Side-chain replacements in a nanobody designed against a polymerase nucleotidyl transferase domain-containing protein

The target is a polymerase nucleotidyl transferase domain-containing protein from Micromonospora sp. TSRI0369.

Target sequence: MTISGMKRQRAALLVEQFLERLDQLQDEWPLRLVTEVCVFGSFARGAPEPADVDLDIEFDGTDWQFASERAQALSAGRDPHGDLRRPLVGRTRGCQLVYNMRARADFDLTLL

Starting nanobody, numbered sequentially along the chain: QVQLVQSGGGLVQAGGSLRLSCAASVRISLIYELGWYRQAPGKQRELVADIRGRINTNYADSGKGRFTISRDNAKNTVYLQMNRLKPEDTAVYYCHAAKVVDEDDSAWGQGTQVTVSS

The two are predicted to dock like this:
Amino acid sequence: MTISGMKRQRAALLVEQFLERLDQLQDEWPLRLVTEVCVFGSFARGAPEPADVDLDIEFDGTDWQFASERAQALSAGRDPHGDLRRPLVGRTRGCQLVYNMRARADFDLTLL
Amino acid sequence: QVQLVQSGGGLVQAGGSLRLSCAASVRISLIYELGWYRQAPGKQRELVADIRGRINTNYADSGKGRFTISRDNAKNTVYLQMNRLKPEDTAVYYCHAAKVVDEDDSAWGQGTQVTVSS
Repeated sequence: MTISGMKRQRAALLVEQFLERLDQLQDEWPLRLVTEVCVFGSFARGAPEPADVDLDIEFDGTDWQFASERAQALSAGRDPHGDLRRPLVGRTRGCQLVYNMRARADFDLTLL
Repeated sequence: QVQLVQSGGGLVQAGGSLRLSCAASVRISLIYELGWYRQAPGKQRELVADIRGRINTNYADSGKGRFTISRDNAKNTVYLQMNRLKPEDTAVYYCHAAKVVDEDDSAWGQGTQVTVSS
């Protein structure tokens, strides 16, 4: 078993960078569809060395353009949430993203 | 360190309106939770309203339906619109900003007096 973690200060920086990218692009499609962001997992519980930063992106998945792009991505075997993921994290490692989990989650989410 | 400068208070008759403003020394982005608190003579400072993220607002029952918090990122300013003011709204109002992931990076504004006469 490989135990992997990052310093809490680095994890906080990843969240700040995520929020800054969202802030810069939040008035443009597709990020204007994002309504809330939550953290969960060990970072949200205050761990000093979380393994990852776990983020839930709440967004309007009924948007017509997003649904069309999602269908095209699925047909091509690509990430159906890539239009949201790429501008927020790009190739940055250490962030784990889930989508629209707030209403369905059986675990604690902390609204950002 | 964020510095916050407030304006917009004063004396108003019951039923009137005021808009409080709080200008920040740094860009107010989604990394900040922003809020308004108030403290009446002889009472503890209490939350009035806060905003986190783009649209997530929370209001104390005492001002719900009458008060609106908003942010203007272009002007680097947070506002509290207070309508249908009552004498019991008389207090010193304080704005507050804190980073959502780094609680040590927080600041209070200098306070502004709001006085509502009957």

All structures and outcomes are computed predictions, and none has been measured experimentally.

The first mutant of the binder is I31R/R52L/I55V, and the predicted verdict is greatly reduced binding. In the starting design, I31 in CDR1 lies against target E16 and L19. In CDR2, R52 hydrogen-bonds to the backbone of target L111 and touches L112, while I55 rests on target T35. The mutant cannot be placed reliably on the target, and the loss cannot be assigned to any one replacement. The starting design remains the baseline.

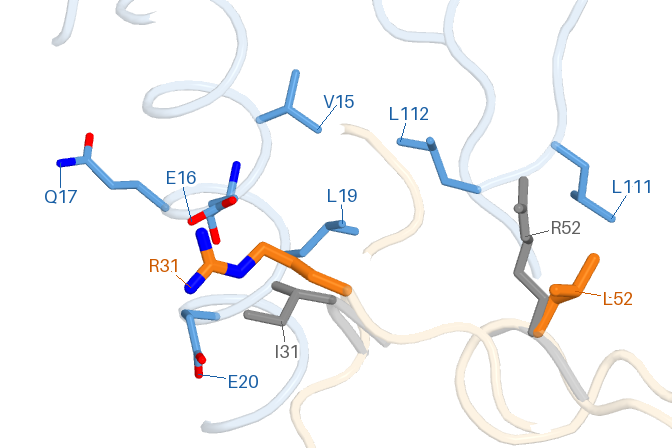
I31R and R52L laid onto the earlier pose near target E16, L19, L111 and L112, with old side chains gray, new ones orange and target residues blue. Each close-up shows one of several predicted models, with close polar atoms joined by dashes; a bond that most other predictions lack is treated as absent in the text.

With S29R in CDR1, modelled binding worsens. S29 hydrogen-bonds to target E20 and sits against D23, whereas the mutant has no dependable binding geometry. Arginine would complement these acids in charge, so its length may be the difficulty in a place occupied by a small serine. S29 is retained.

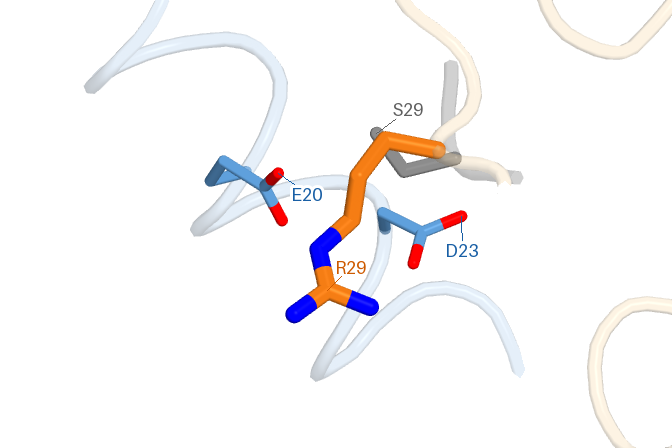
S29R laid onto the earlier pose beside target E20 and D23.

The L30W/I31R/E103P mutant is expected to bind more strongly than the baseline. Binder L30 touches only target L22 and D23. W30 keeps both, extends to L19, Q26 and the stretch from V34 to V37, and hydrogen-bonds to Q26 and, through its own backbone, to D23. R31 preserves the contacts of I31, reaches target E20 and adds salt bridges to E16 and D23. Position 103 in CDR3 makes no persistent contact as either residue. Nearby, binder R27 and S29 give up their bonds to E20, and R27 its salt bridge to D23, for hydrogen bonds to D23 and, from S29, to Q26.

A large ring spanning helix and strand, next to a cation among acids, is a plausible source of the gain, although the replacements are not tested separately. This mutant becomes the baseline.

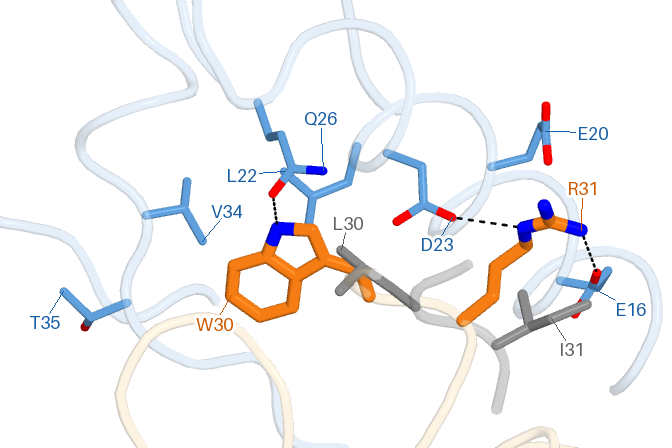
L30W and I31R with target E16, E20, L22, D23, Q26, V34 and T35.

For R52V, the computed verdict is reduced binding. The short valine loses the hydrogen bond to the backbone of target L111 and only grazes L112. Binder G53 gains a backbone hydrogen bond with L112, and binder R54 trades its bond to the backbone of target V34 for one to Q26. These adjustments apparently do not make up for the reach or charge of arginine, and R52 stays.

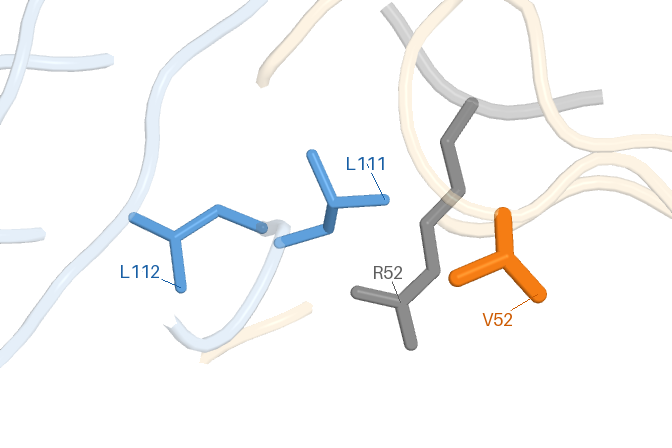
R52V beside target L111 and L112.

With R54M in CDR2, predicted binding holds about steady. R54 hydrogen-bonds to the backbone of target Q26 and V34 and lies against R32. Methionine cannot make these bonds and merely brushes Q26, V34 and T35, and binder S29 also loses a hydrogen bond to D23. The R54 bonds therefore seem to contribute little on balance. The baseline is unchanged.

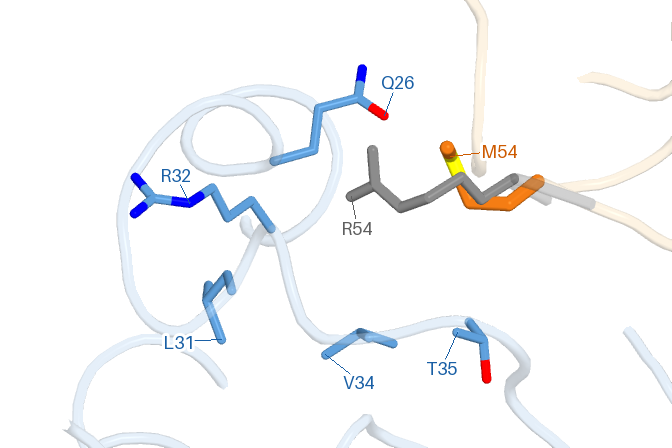
R54M with target Q26, L31, R32, V34 and T35.

The R52E mutant is expected to bind more weakly than the baseline. Glutamate cannot donate the hydrogen bond that arginine makes to the backbone of target L111, and it scarcely reaches that residue. Binder R27, W30 and R54 also lose hydrogen bonds, to target D23, Q26 and V34 respectively. Since valine is also unfavorable here, the loss of arginine may matter as much as the added negative charge. R52 is again retained.

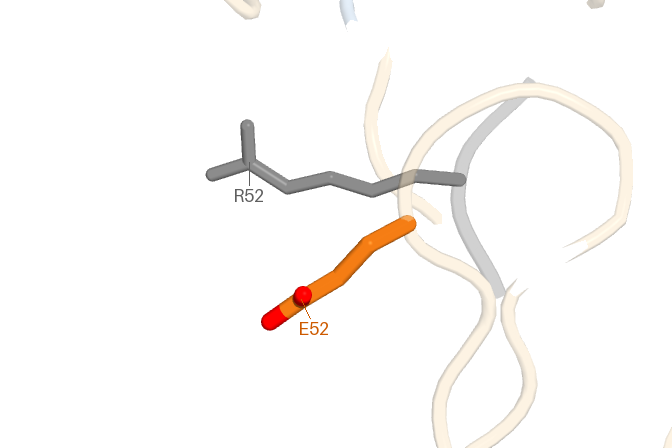
R52E with the previous binder laid onto the new pose, and no target residue near enough to be drawn.

The predicted verdict on I28T in CDR1 is improved binding. I28 has no persistent contact, and the smaller, polar threonine only skims target D23. Elsewhere, binder K99 gains packing against target E16, while S29 loses a hydrogen bond to D23. These small shifts do not clearly explain the result. T28 is carried into the baseline.

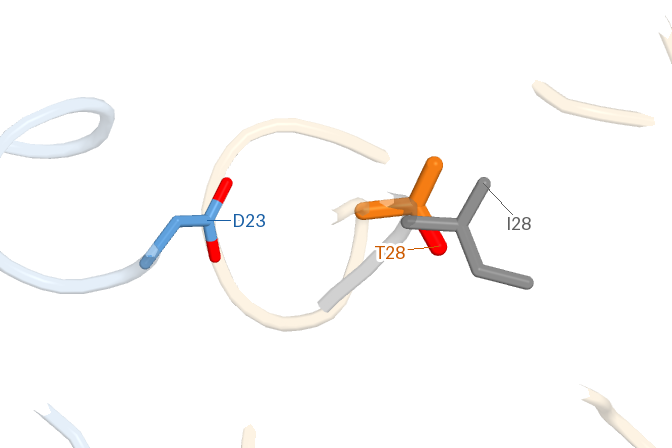
I28T beside target D23.

With E33R in CDR1, modelled binding improves. Neither side chain holds a lasting contact with the target, so direct interactions do not account for the gain. One possibility is that exchanging a negative charge for a positive one suits a target face that carries E16, E20 and D23. R33 joins the baseline.

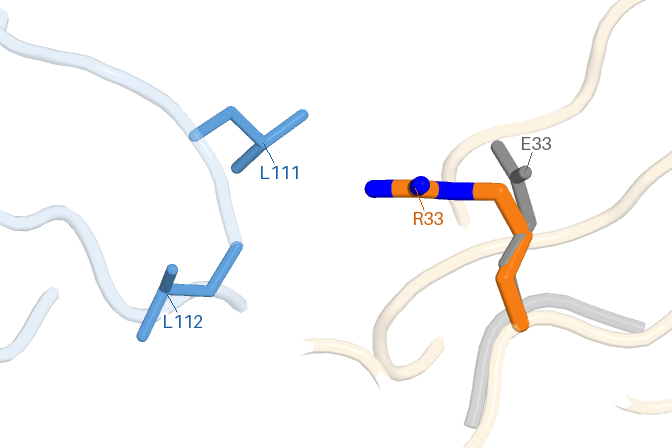
E33R with target L111 and L112.

The T28S/G53R/V100L mutant is expected to bind far more weakly than the baseline. Before replacement, T28 is at the edge of target D23, G53 in CDR2 has no stable contact, and V100 in CDR3 lies against target L19 and L112. Afterwards, no reliable arrangement of the complex emerges. Arginine in place of glycine could crowd the interface or restrict the loop, but its effect cannot be separated from the other two. None is kept.

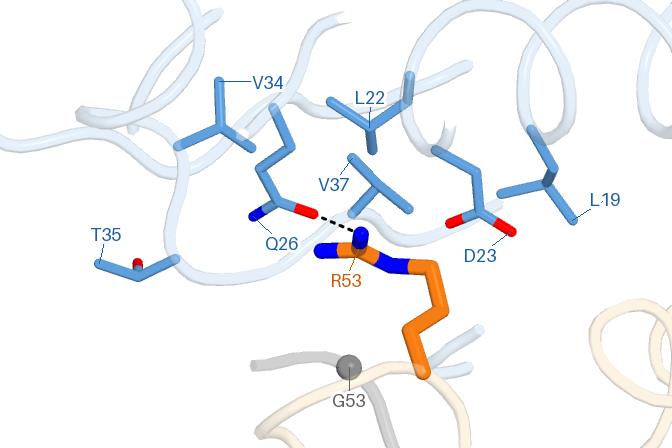
G53R with target L19, L22, D23, Q26, V34, T35 and V37.

For R54Q/K99F/V101K, the computed verdict is greatly reduced binding. The replacements remove the arginine that bonds to the backbone of target Q26 and V34, the CDR3 lysine that pairs with target E16, and the valine that rests on target V15 and E16. The position of the mutant on the target is uncertain. Because position 54 tolerates methionine, the CDR3 replacements are the likelier cause, perhaps through placing a charge against nonpolar V15. The baseline stands.

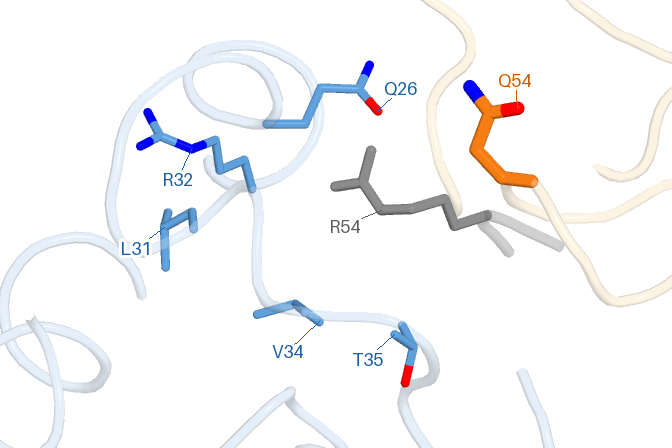
R54Q laid onto the earlier pose near target Q26, L31, R32, V34 and T35.

With R27K/V100Y/V101I, predicted binding worsens. In CDR1, K27 still touches target D23 but lacks the contact with Q24 and the salt bridge to target D27 that arginine makes. Y100 keeps target L112 but loses L19, and I101 keeps V15 while exchanging E16 for A12. The larger CDR3 side chains thus cover no additional target residues overall, although any of the three replacements could be responsible. They are not carried forward.

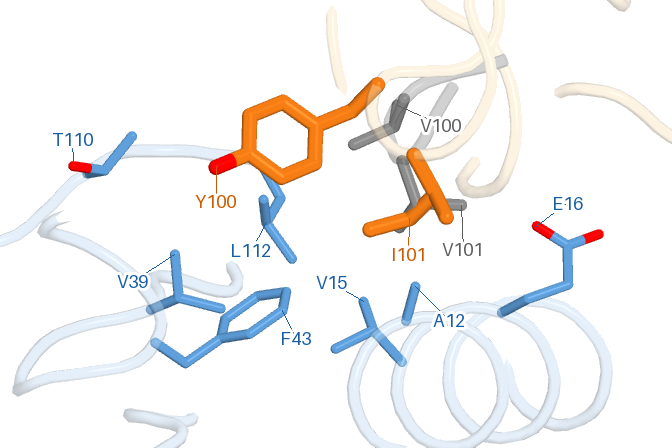
V100Y and V101I with target A12, V15, E16, F43 and L112.

The R54K mutant is expected to bind about as well as the baseline. In place of the arginine bonds to the backbone of target Q26 and V34, lysine bonds to the backbone of target R32 and lies against T35. Together with R54M, this suggests that the position accepts different long side chains without depending on a particular hydrogen bond. R54 remains.

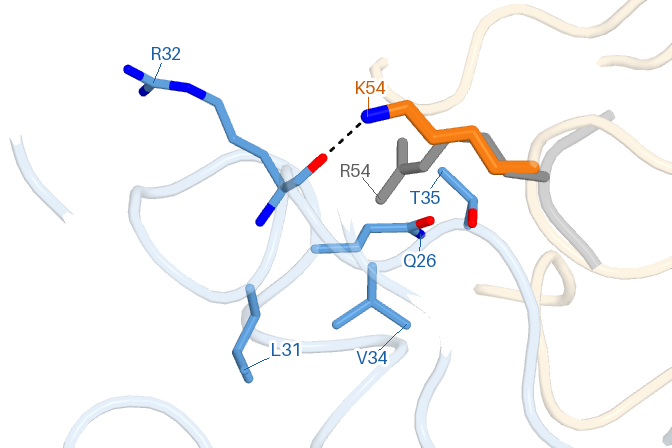
R54K with target Q26, L31, R32, V34 and T35.

The predicted verdict on S29K/R31F/R52N is reduced binding. K29 keeps the hydrogen bond to target Q26 but loses the one from its backbone to D23, as does binder W30. F31 lies against target L19, E20 and D23 but cannot form the salt bridges of R31 to E16 and D23. N52 hydrogen-bonds to the backbone of target L111, which R52 only grazes in the current baseline, and binder R27 shifts its pairing from target D27 to E20 and D23. The weakened CDR1 bonding is a plausible cause, though no replacement is isolated. The baseline is kept.

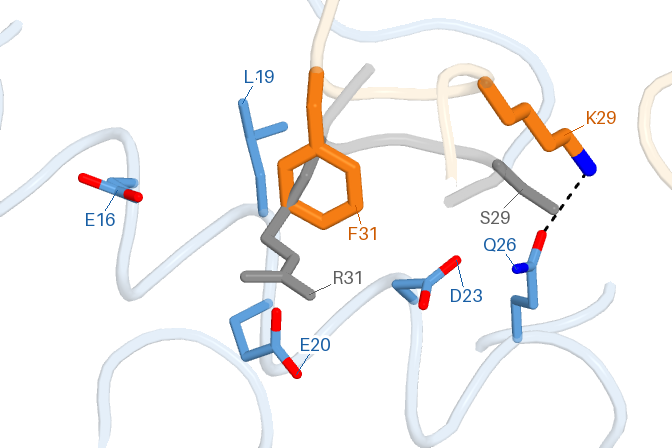
S29K and R31F with target E16, L19, E20, D23 and Q26.

With K99D, modelled binding worsens. The salt bridge from K99 to target E16 gives way to two negative charges close together, which probably repel. Binder V100 loses target L19 and L112, and binder N56 loses L111. A new salt bridge from binder R31 to E20 and a contact from V101 to target A12 appear not to compensate. K99 is retained.

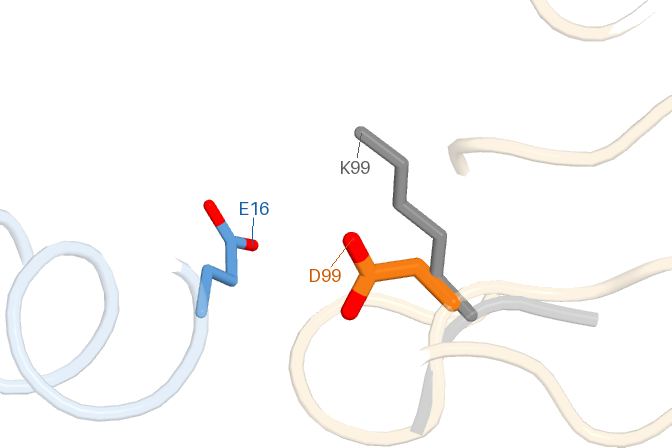
K99D beside target E16.

The R31Y mutant is expected to bind more weakly than the baseline. Like phenylalanine, tyrosine rests on target L19, E20 and D23 but forfeits the salt bridges to E16 and D23. The backbone hydrogen bonds from positions 29 and 31 to D23 also disappear, although S29 forms another bond to it and binder R27 moves from target D27 to D23. This single replacement suggests that aromatic packing is no substitute for arginine among these acids, and R31 stays.

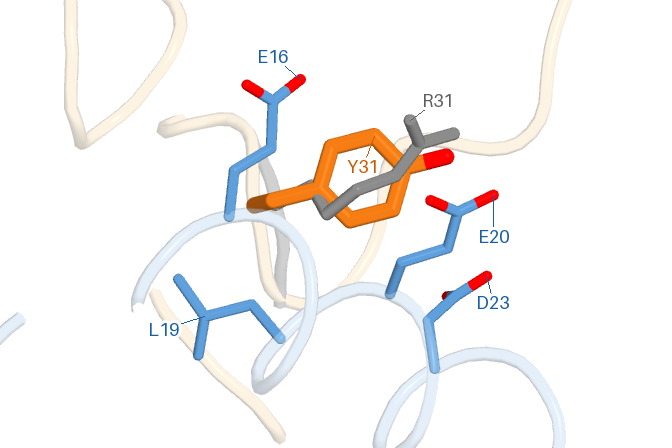
R31Y with target E16, L19, E20 and D23.

For K99G, the computed verdict is essentially unchanged binding. Glycine gives up both the packing and the salt bridge with target E16, while binder V101 gains contact with A12. The salt bridge thus seems dispensable, and the penalty of K99D more likely comes from the added acid than from the missing lysine. The baseline is unchanged.

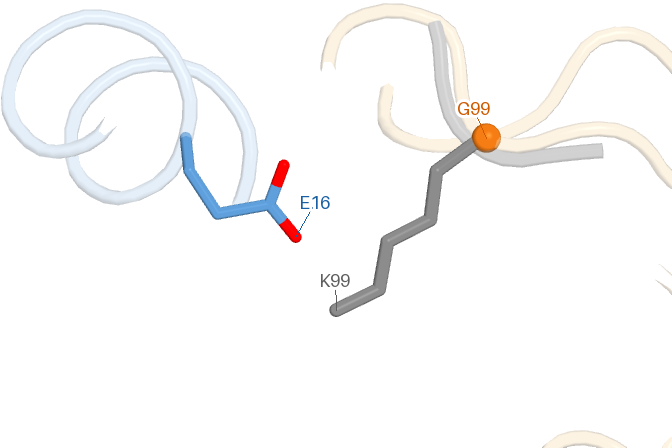
K99G beside target E16.

The best design overall is I28T/L30W/I31R/E33R/E103P. It is predicted to bind far better than the starting nanobody, with moderate confidence in the modelled interface.

Final sequence: QVQLVQSGGGLVQAGGSLRLSCAASVRTSWRYRLGWYRQAPGKQRELVADIRGRINTNYADSGKGRFTISRDNAKNTVYLQMNRLKPEDTAVYYCHAAKVVDPDDSAWGQGTQVTVSS

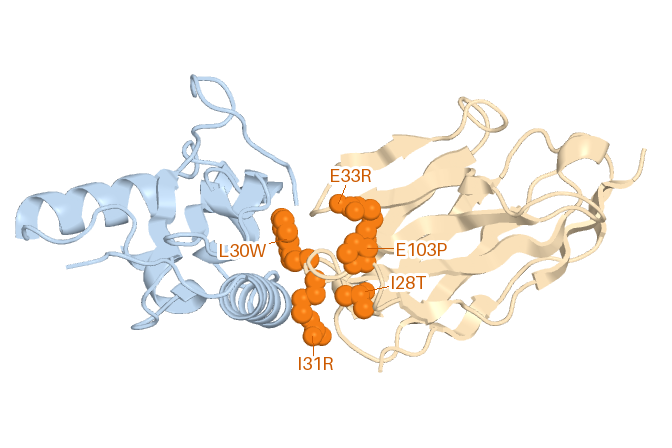
The final complex, with the target pale blue, the binder pale orange and side chains that differ from the start as orange spheres.

The predictions favor an interface centered on CDR1. Binder position 30 carries a large aromatic side chain that spans target L19 to Q26 and the V34 to V37 stretch, although W30 is tested only in combination. Position 31 favors arginine, paired with target E16 and D23. Around them, the preferred residues are a small serine at 29, threonine at 28 and arginine at 33 and 52, with the preferences at 28 and 33 not explained by direct contacts. Binder V100 and V101 supply compact nonpolar contacts with target L19, L112 and V15, and R27 pairs with target D27, but none is varied alone. Position 54 tolerates methionine or lysine, and position 99 tolerates glycine. The predictions disfavor acids at binder positions 33, 52 and 99, valine at 52, arginine at 29 and an aromatic ring in place of R31.